Client: The target is a START-like domain-containing protein from Prevotellaceae.

Target sequence: MEKNKVNIEHELRSKSAGFIWSMLSTPEGLAKWLSDEVRLNGDLFTFTWGNVWSDHEIRTSAVIDKKKFDYIRFRWCGEEYKDTYWELKMNKSDVTGDFVLMITDFAPEGEKDTVVDIWQANLSALRRATGL

Starting minibinder: MLEELKAIFAGFKPVELFRAFREYRPALERLTVAELDELVRAIVRRGNYHRGSELLREFRAVRAEIRAR

Co-folded model of the target and the binder:
Amino acid sequence: MEKNKVNIEHELRSKSAGFIWSMLSTPEGLAKWLSDEVRLNGDLFTFTWGNVWSDHEIRTSAVIDKKKFDYIRFRWCGEEYKDTYWELKMNKSDVTGDFVLMITDFAPEGEKDTVVDIWQANLSALRRATGL
Amino acid sequence: MLEELKAIFAGFKPVELFRAFREYRPALERLTVAELDELVRAIVRRGNYHRGSELLREFRAVRAEIRAR
């Protein structure tokens, strides 16, 4: 089974590297837009969607690489496909000083459009919650 | 049928969609692959999901059954 790389770009509405980085790399930041609750224990992020006392989903993703003010790369625990990951990267324009969020993920065959739509919905939540 | 299902699923909170999936599975199984894919995209545009969520895995299973016909 082949898994396809997905790349998404999102222009950010902040020149603050610290603020942007905190929204991509901390449990408090990610909980504002990516899932309802986020816990961090060592290099393991645990994401919760929904309410733990009713319908919910829990997933754990390990940080496999990061570089402050640049990118954070994750791998979902239990992932069967070799060499797949997901990544949040902030990239600063040398011309304008504006940042772009560059997302890398992988989609199962036939699901690229769905994965893009998932990220676009998450990015809408980011914009609404943080202004980014 | 597709537009009716879109309206039905739009009436559920994102966290309730797994229960909605179970309730409406027979109707979902009557869709074409293209119709199912369109419904799934409408659903994910409304919520905060990741690519491996349980809801999407369930839709993938129905998709495979439709393709096998």

Consultant: Every structure and binding outcome we discuss is a computed prediction, not a measurement.

Client: The binder's V44, in helix 3, rests against the target's T114, D117 and I118. What does V44L do to binding?

Consultant: It sharply weakens predicted binding. The mutant has no reliable bound position, perhaps because leucine is too long for this spot.

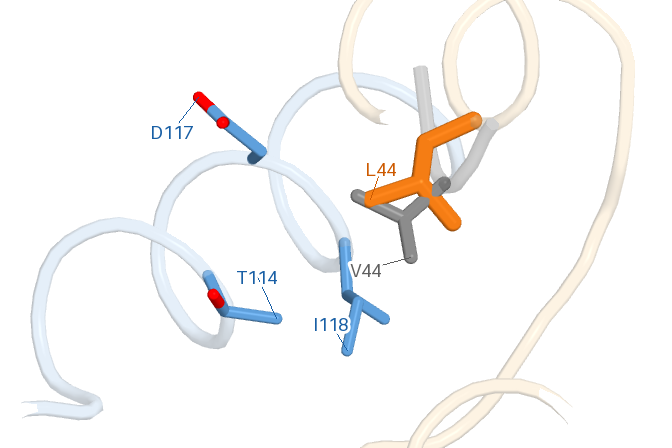
V44L beside target T114, D117 and I118, with the old side chain gray, the new one orange and target residues blue. Dashes in these pictures mark polar contacts in a single prediction; the text counts only contacts that most of the models share.

Client: Binder loop residue N48 hydrogen-bonds to the backbone of target W33. If you tried N48R, what would you anticipate?

Consultant: A large predicted improvement, so this mutant becomes the baseline. R48 lies against target S35, hydrogen-bonds to its backbone and forms a salt bridge with D36. Arginine's reach and positive charge probably bring that acid into play.

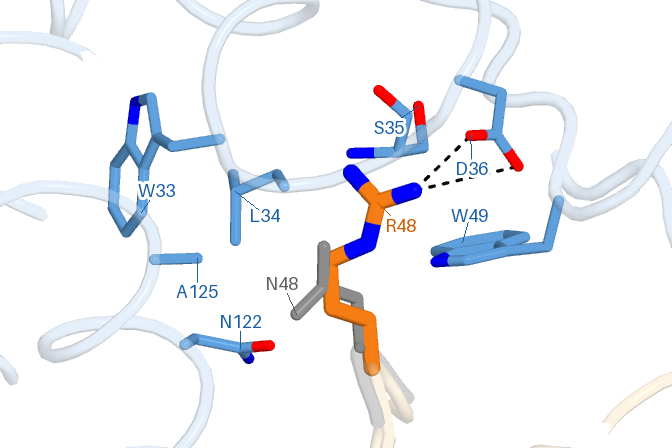
N48R with target W33, S35 and D36.

Client: L17, in binder helix 2, has no steady target contact. True or false: L17R would cost some binding.

Consultant: False; it gains predicted binding and joins N48R in the baseline. R17 makes no lasting contact either. Binder V15 now meets target W49 and G50, but the contacts offer no direct explanation.

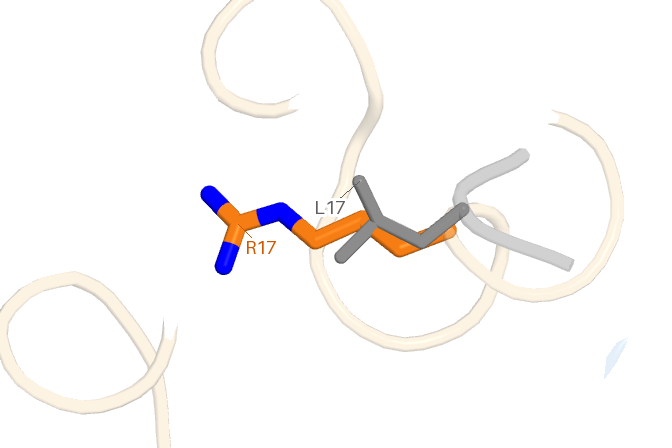
L17R, with no target residue close enough to draw.

Client: R60, in binder helix 4, touches target P108 and forms a salt bridge with E111. What does R60K do?

Consultant: It greatly weakens modelled binding. Lysine keeps the bridge but leaves P108, and the binder loses packing on target T114 and I118. Arginine's shape seems to matter beyond its charge.

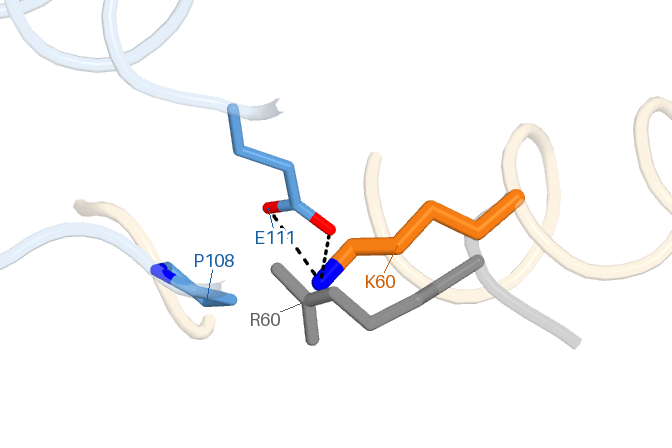
R60K with target P108 and E111.

Client: In this baseline, binder V44 still sits against target T114, D117 and I118. What would you anticipate from V44L here?

Consultant: A steep predicted decline. Leucine keeps D117 and I118 but loses T114, while binder R41 loses target D113 and T114. The extra bulk may push the helices out of alignment.

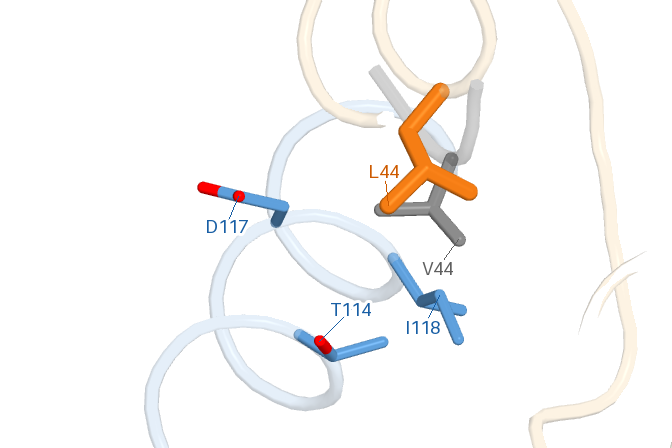
V44L with target T114, D117 and I118.

Client: True or false: swapping that same valine for asparagine, V44N, would cost binding.

Consultant: True, the predicted loss is large, and no dependable pose emerges. Asparagine is near valine in size but polar, so it probably makes a poor partner for target I118.

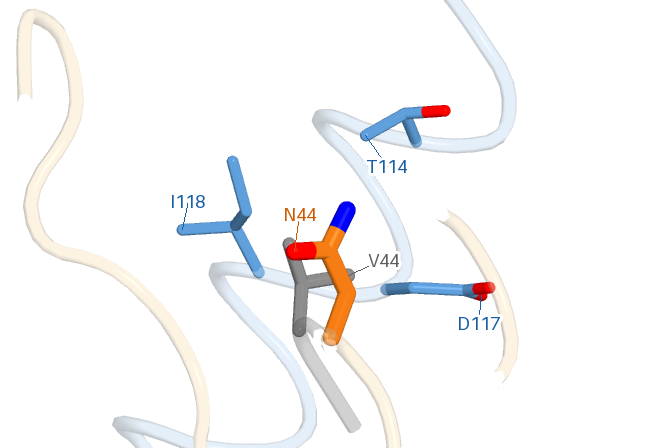
V44N laid onto the baseline's pose, near target T114, D117 and I118.

Client: Binder loop residue H50 nestles against target W49, R59 and W76. What does H50L do to binding?

Consultant: It weakens predicted binding severely. Leucine keeps W49 and W76 and reaches target W119, but loses R59. A flat, polar ring may fit among tryptophans and arginine better than a branched hydrocarbon.

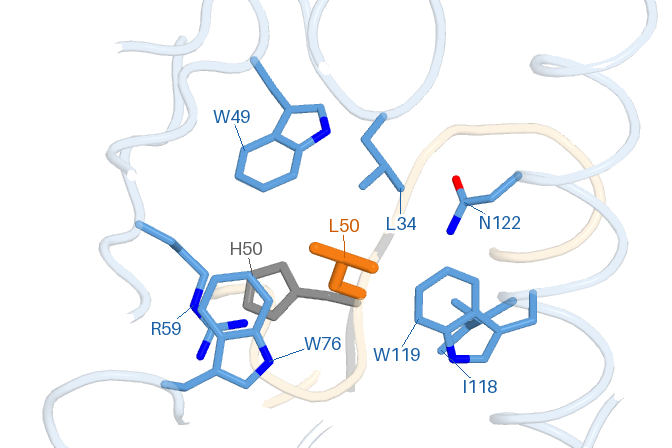
H50L with target W49, R59, W76 and W119.

Client: Next door, binder Y49 leans on target I118, and its backbone hydrogen-bonds to N122. What would you expect from Y49S?

Consultant: A large computed decline, with no trustworthy placement of the binder. Serine could offer the same backbone bond, so the missing ring against I118 is the likelier cause.

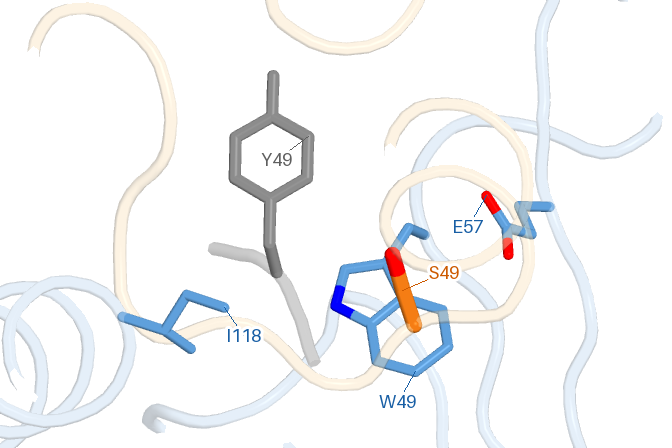
Y49S laid onto the baseline's pose, near target W49, E57 and I118.

Client: V15, in binder helix 2, touches target W49, G50 and D55. True or false: V15G would cost binding.

Consultant: True, much of the predicted binding is lost. Glycine only grazes target W49, D55 and H56. Removing the side chain probably sacrifices packing and may also loosen the helix.

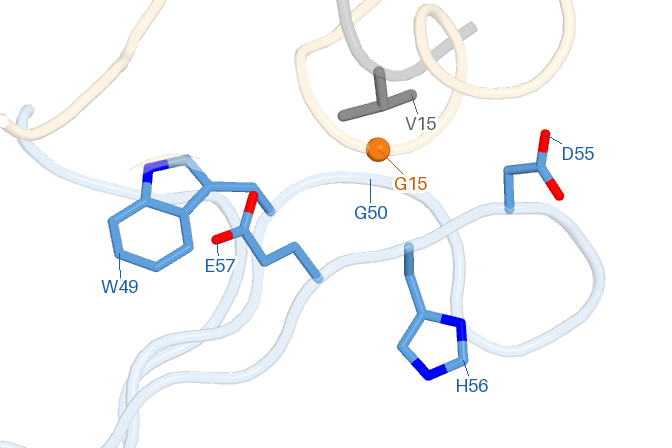
V15G with target W49, G50, D55 and H56.

Client: R45, in binder helix 3, lies against target D117 and forms a salt bridge with it. What does R45N do?

Consultant: It weakens modelled binding drastically, leaving the pose uncertain. Short, neutral asparagine presumably cannot replace arginine's reach or its attraction to the acid.

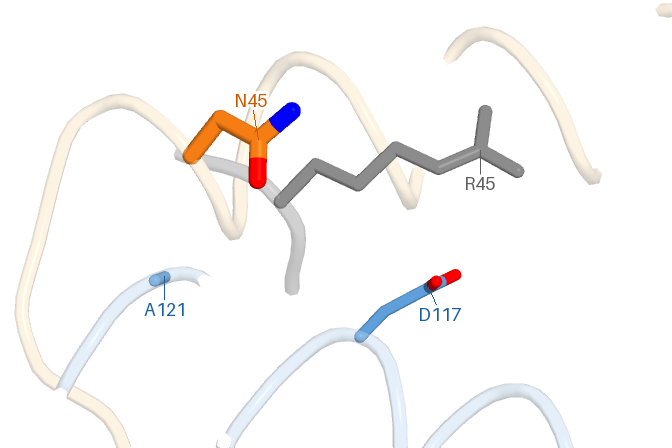
R45N with target D117 and A121.

Client: Back at binder H50, among target W49, R59 and W76, what would you anticipate from H50R?

Consultant: A steep predicted decline. There is no reliable pose to inspect, but arginine may crowd the site and repel R59. As with leucine, the compact ring is gone.

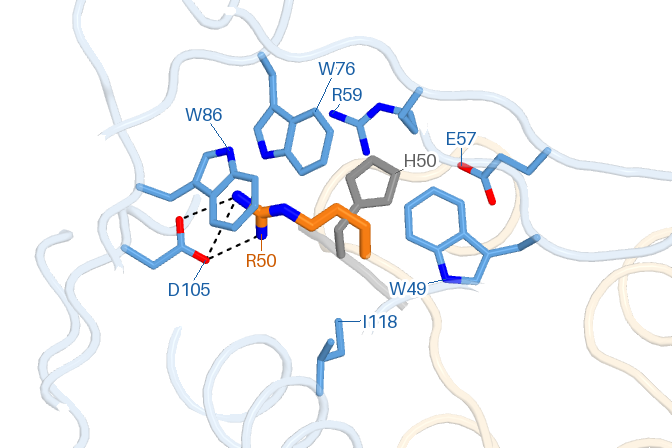
H50R with target W49, E57, R59 and W76.

Client: E16, in binder helix 2, touches target D55, which is also negative. True or false: E16K would cost binding.

Consultant: False; predicted binding holds about steady, and the baseline keeps E16. Lysine forms a salt bridge with D55, yet brings no clear benefit, possibly because water screens the charges here.

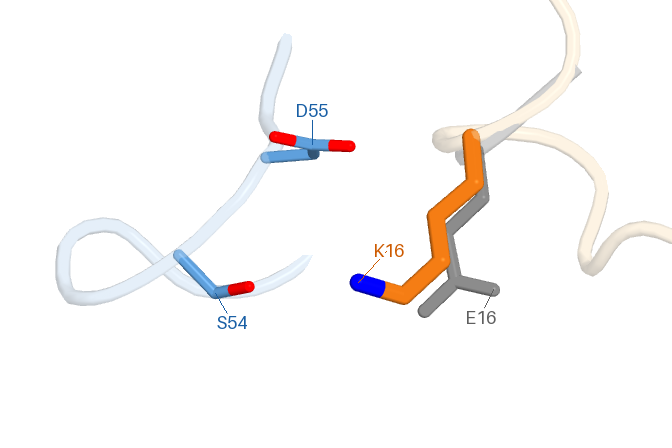
E16K with target S54 and D55.

Client: R41, in binder helix 3, touches target D113 and T114 and forms salt bridges with D113 and D117. What does R41H do?

Consultant: It greatly weakens predicted binding. Histidine touches and hydrogen-bonds to D117, but the bridges vanish. It is probably too short, and too seldom charged, to span those acids.

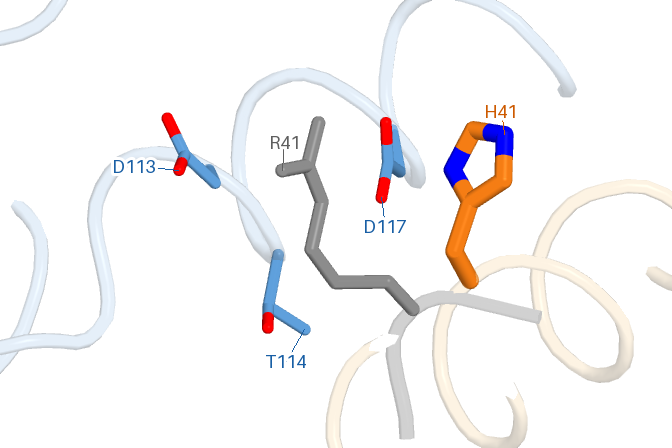
R41H with target D113, T114 and D117.

Client: Binder R48 now touches target S35, pairs with D36 and has backbone-mediated hydrogen bonds with W33 and W49. If you tried R48Q, what would you expect?

Consultant: A decline in computed binding. Glutamine keeps the hydrogen bonds but loses S35 and D36, suggesting that the packing and salt bridge supply arginine's advantage.

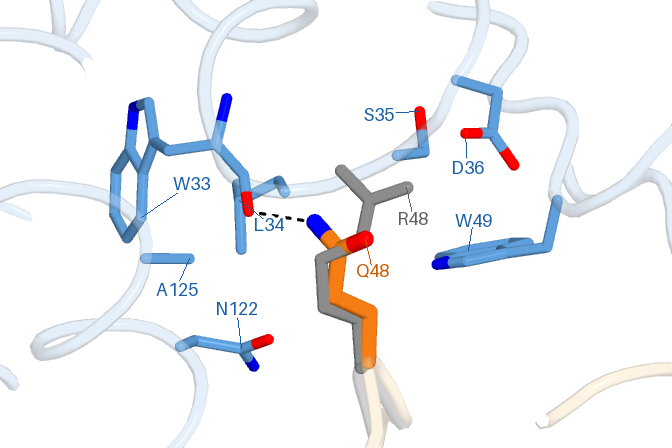
R48Q with target W33, S35, D36 and W49.

Client: True or false: R41K, at the binder arginine bridging target D113 and D117, would cost binding.

Consultant: True, predicted binding falls. Lysine merely brushes D117, and binder V44 loses target T114. Keeping the charge may soften the loss relative to histidine, but arginine's broad tip seems needed to engage the acids together.

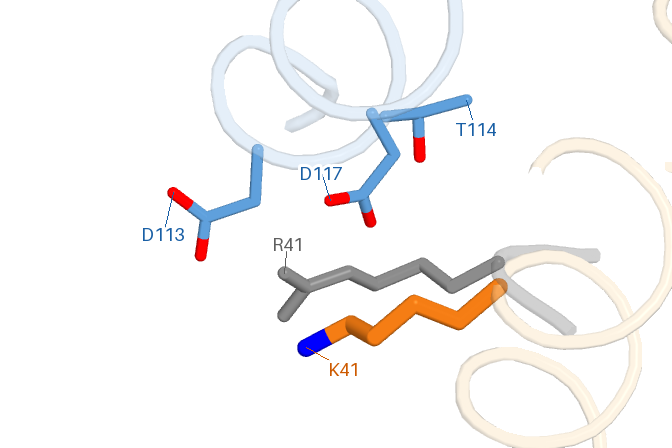
R41K with target D113, T114 and D117.

Client: F18, in binder helix 2, makes no consistent target contact. What does F18A do to binding?

Consultant: It strengthens predicted binding, so the swap enters the baseline. Alanine has no steady contact either. In helix 4, binder F59 now touches target E111 and R63 forms a salt bridge with it, while R60 leaves target P108. Removing the ring may let the helices resettle, though that is speculative.

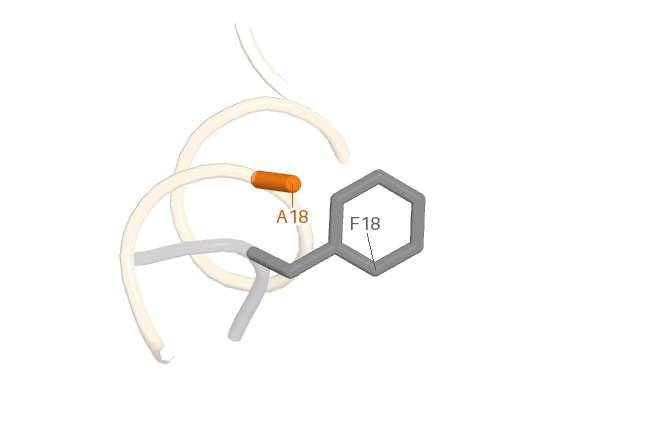
F18A, with no target residue close enough to draw.

Client: Binder R45 still pairs with target D117. What would you anticipate from R45H?

Consultant: A predicted decline. Histidine stays against D117 without the salt bridge. Together with the asparagine mutant, that suggests this position needs a long, positive side chain.

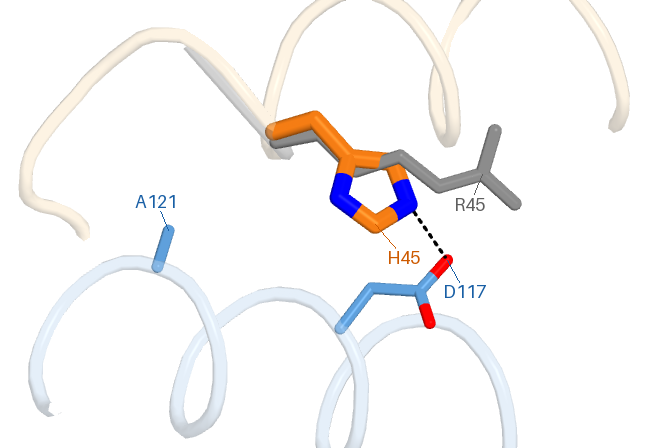
R45H with target D117 and A121.

Client: Binder R48 engages target W33, S35, D36 and W49. True or false: R48M would cost binding.

Consultant: True, modelled binding drops. Methionine touches S35 but loses the salt bridge and hydrogen bonds, so length alone appears insufficient.

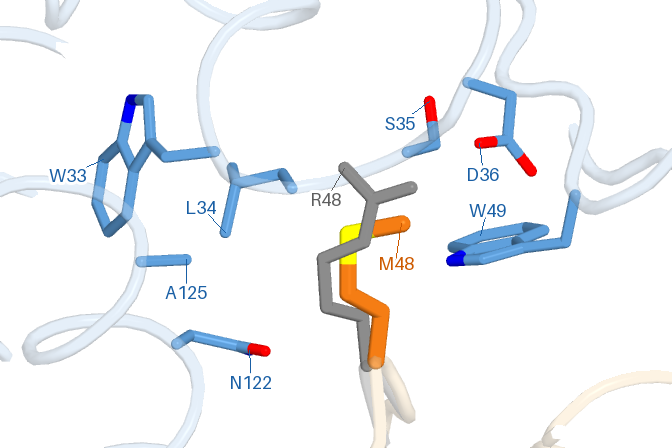
R48M with target W33, S35, D36 and W49.

Client: Which design comes out best overall?

Consultant: The one carrying L17R, F18A and N48R, which is predicted to bind far better than the start.

Its sequence: MLEELKAIFAGFKPVERARAFREYRPALERLTVAELDELVRAIVRRGRYHRGSELLREFRAVRAEIRAR

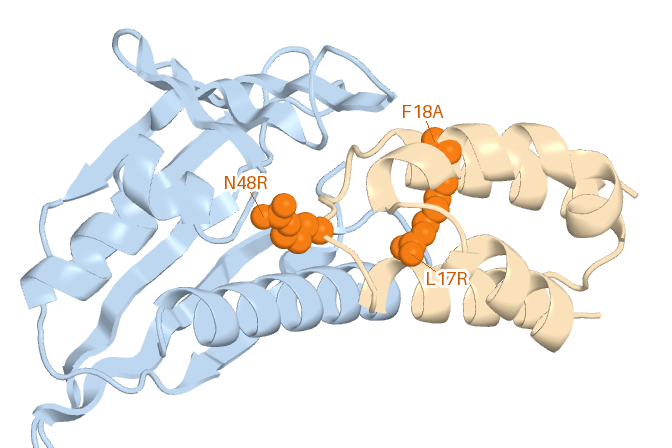
The whole final complex, with the target pale blue, the binder pale orange and the L17R, F18A and N48R side chains as orange spheres.

Client: So what does this target want from a binder?

Consultant: The predictions favor arginines facing its acids: binder R41 at target D113 and D117, R45 at D117, R48 at D36, and R60 at E111. They also favor closely fitted packing: binder V44 against target T114 and I118, V15 against W49 and G50, the Y49 ring on I118, and H50 among W49, R59 and W76. Binder R19 and R51 form modelled salt bridges too, though no swap tests them. Away from direct contact, arginine at binder position 17 and alanine at 18 are preferred, for unclear reasons.

In the binder, the predictions argue against lysine at 41 or 60, neutral replacements at 41, 45 or 48, a bulkier or polar residue at 44, stripping down 15 or 49, and leucine or arginine at 50. Added positive charge brings no predicted gain at 16, so placement and shape seem to matter as much as the charge itself.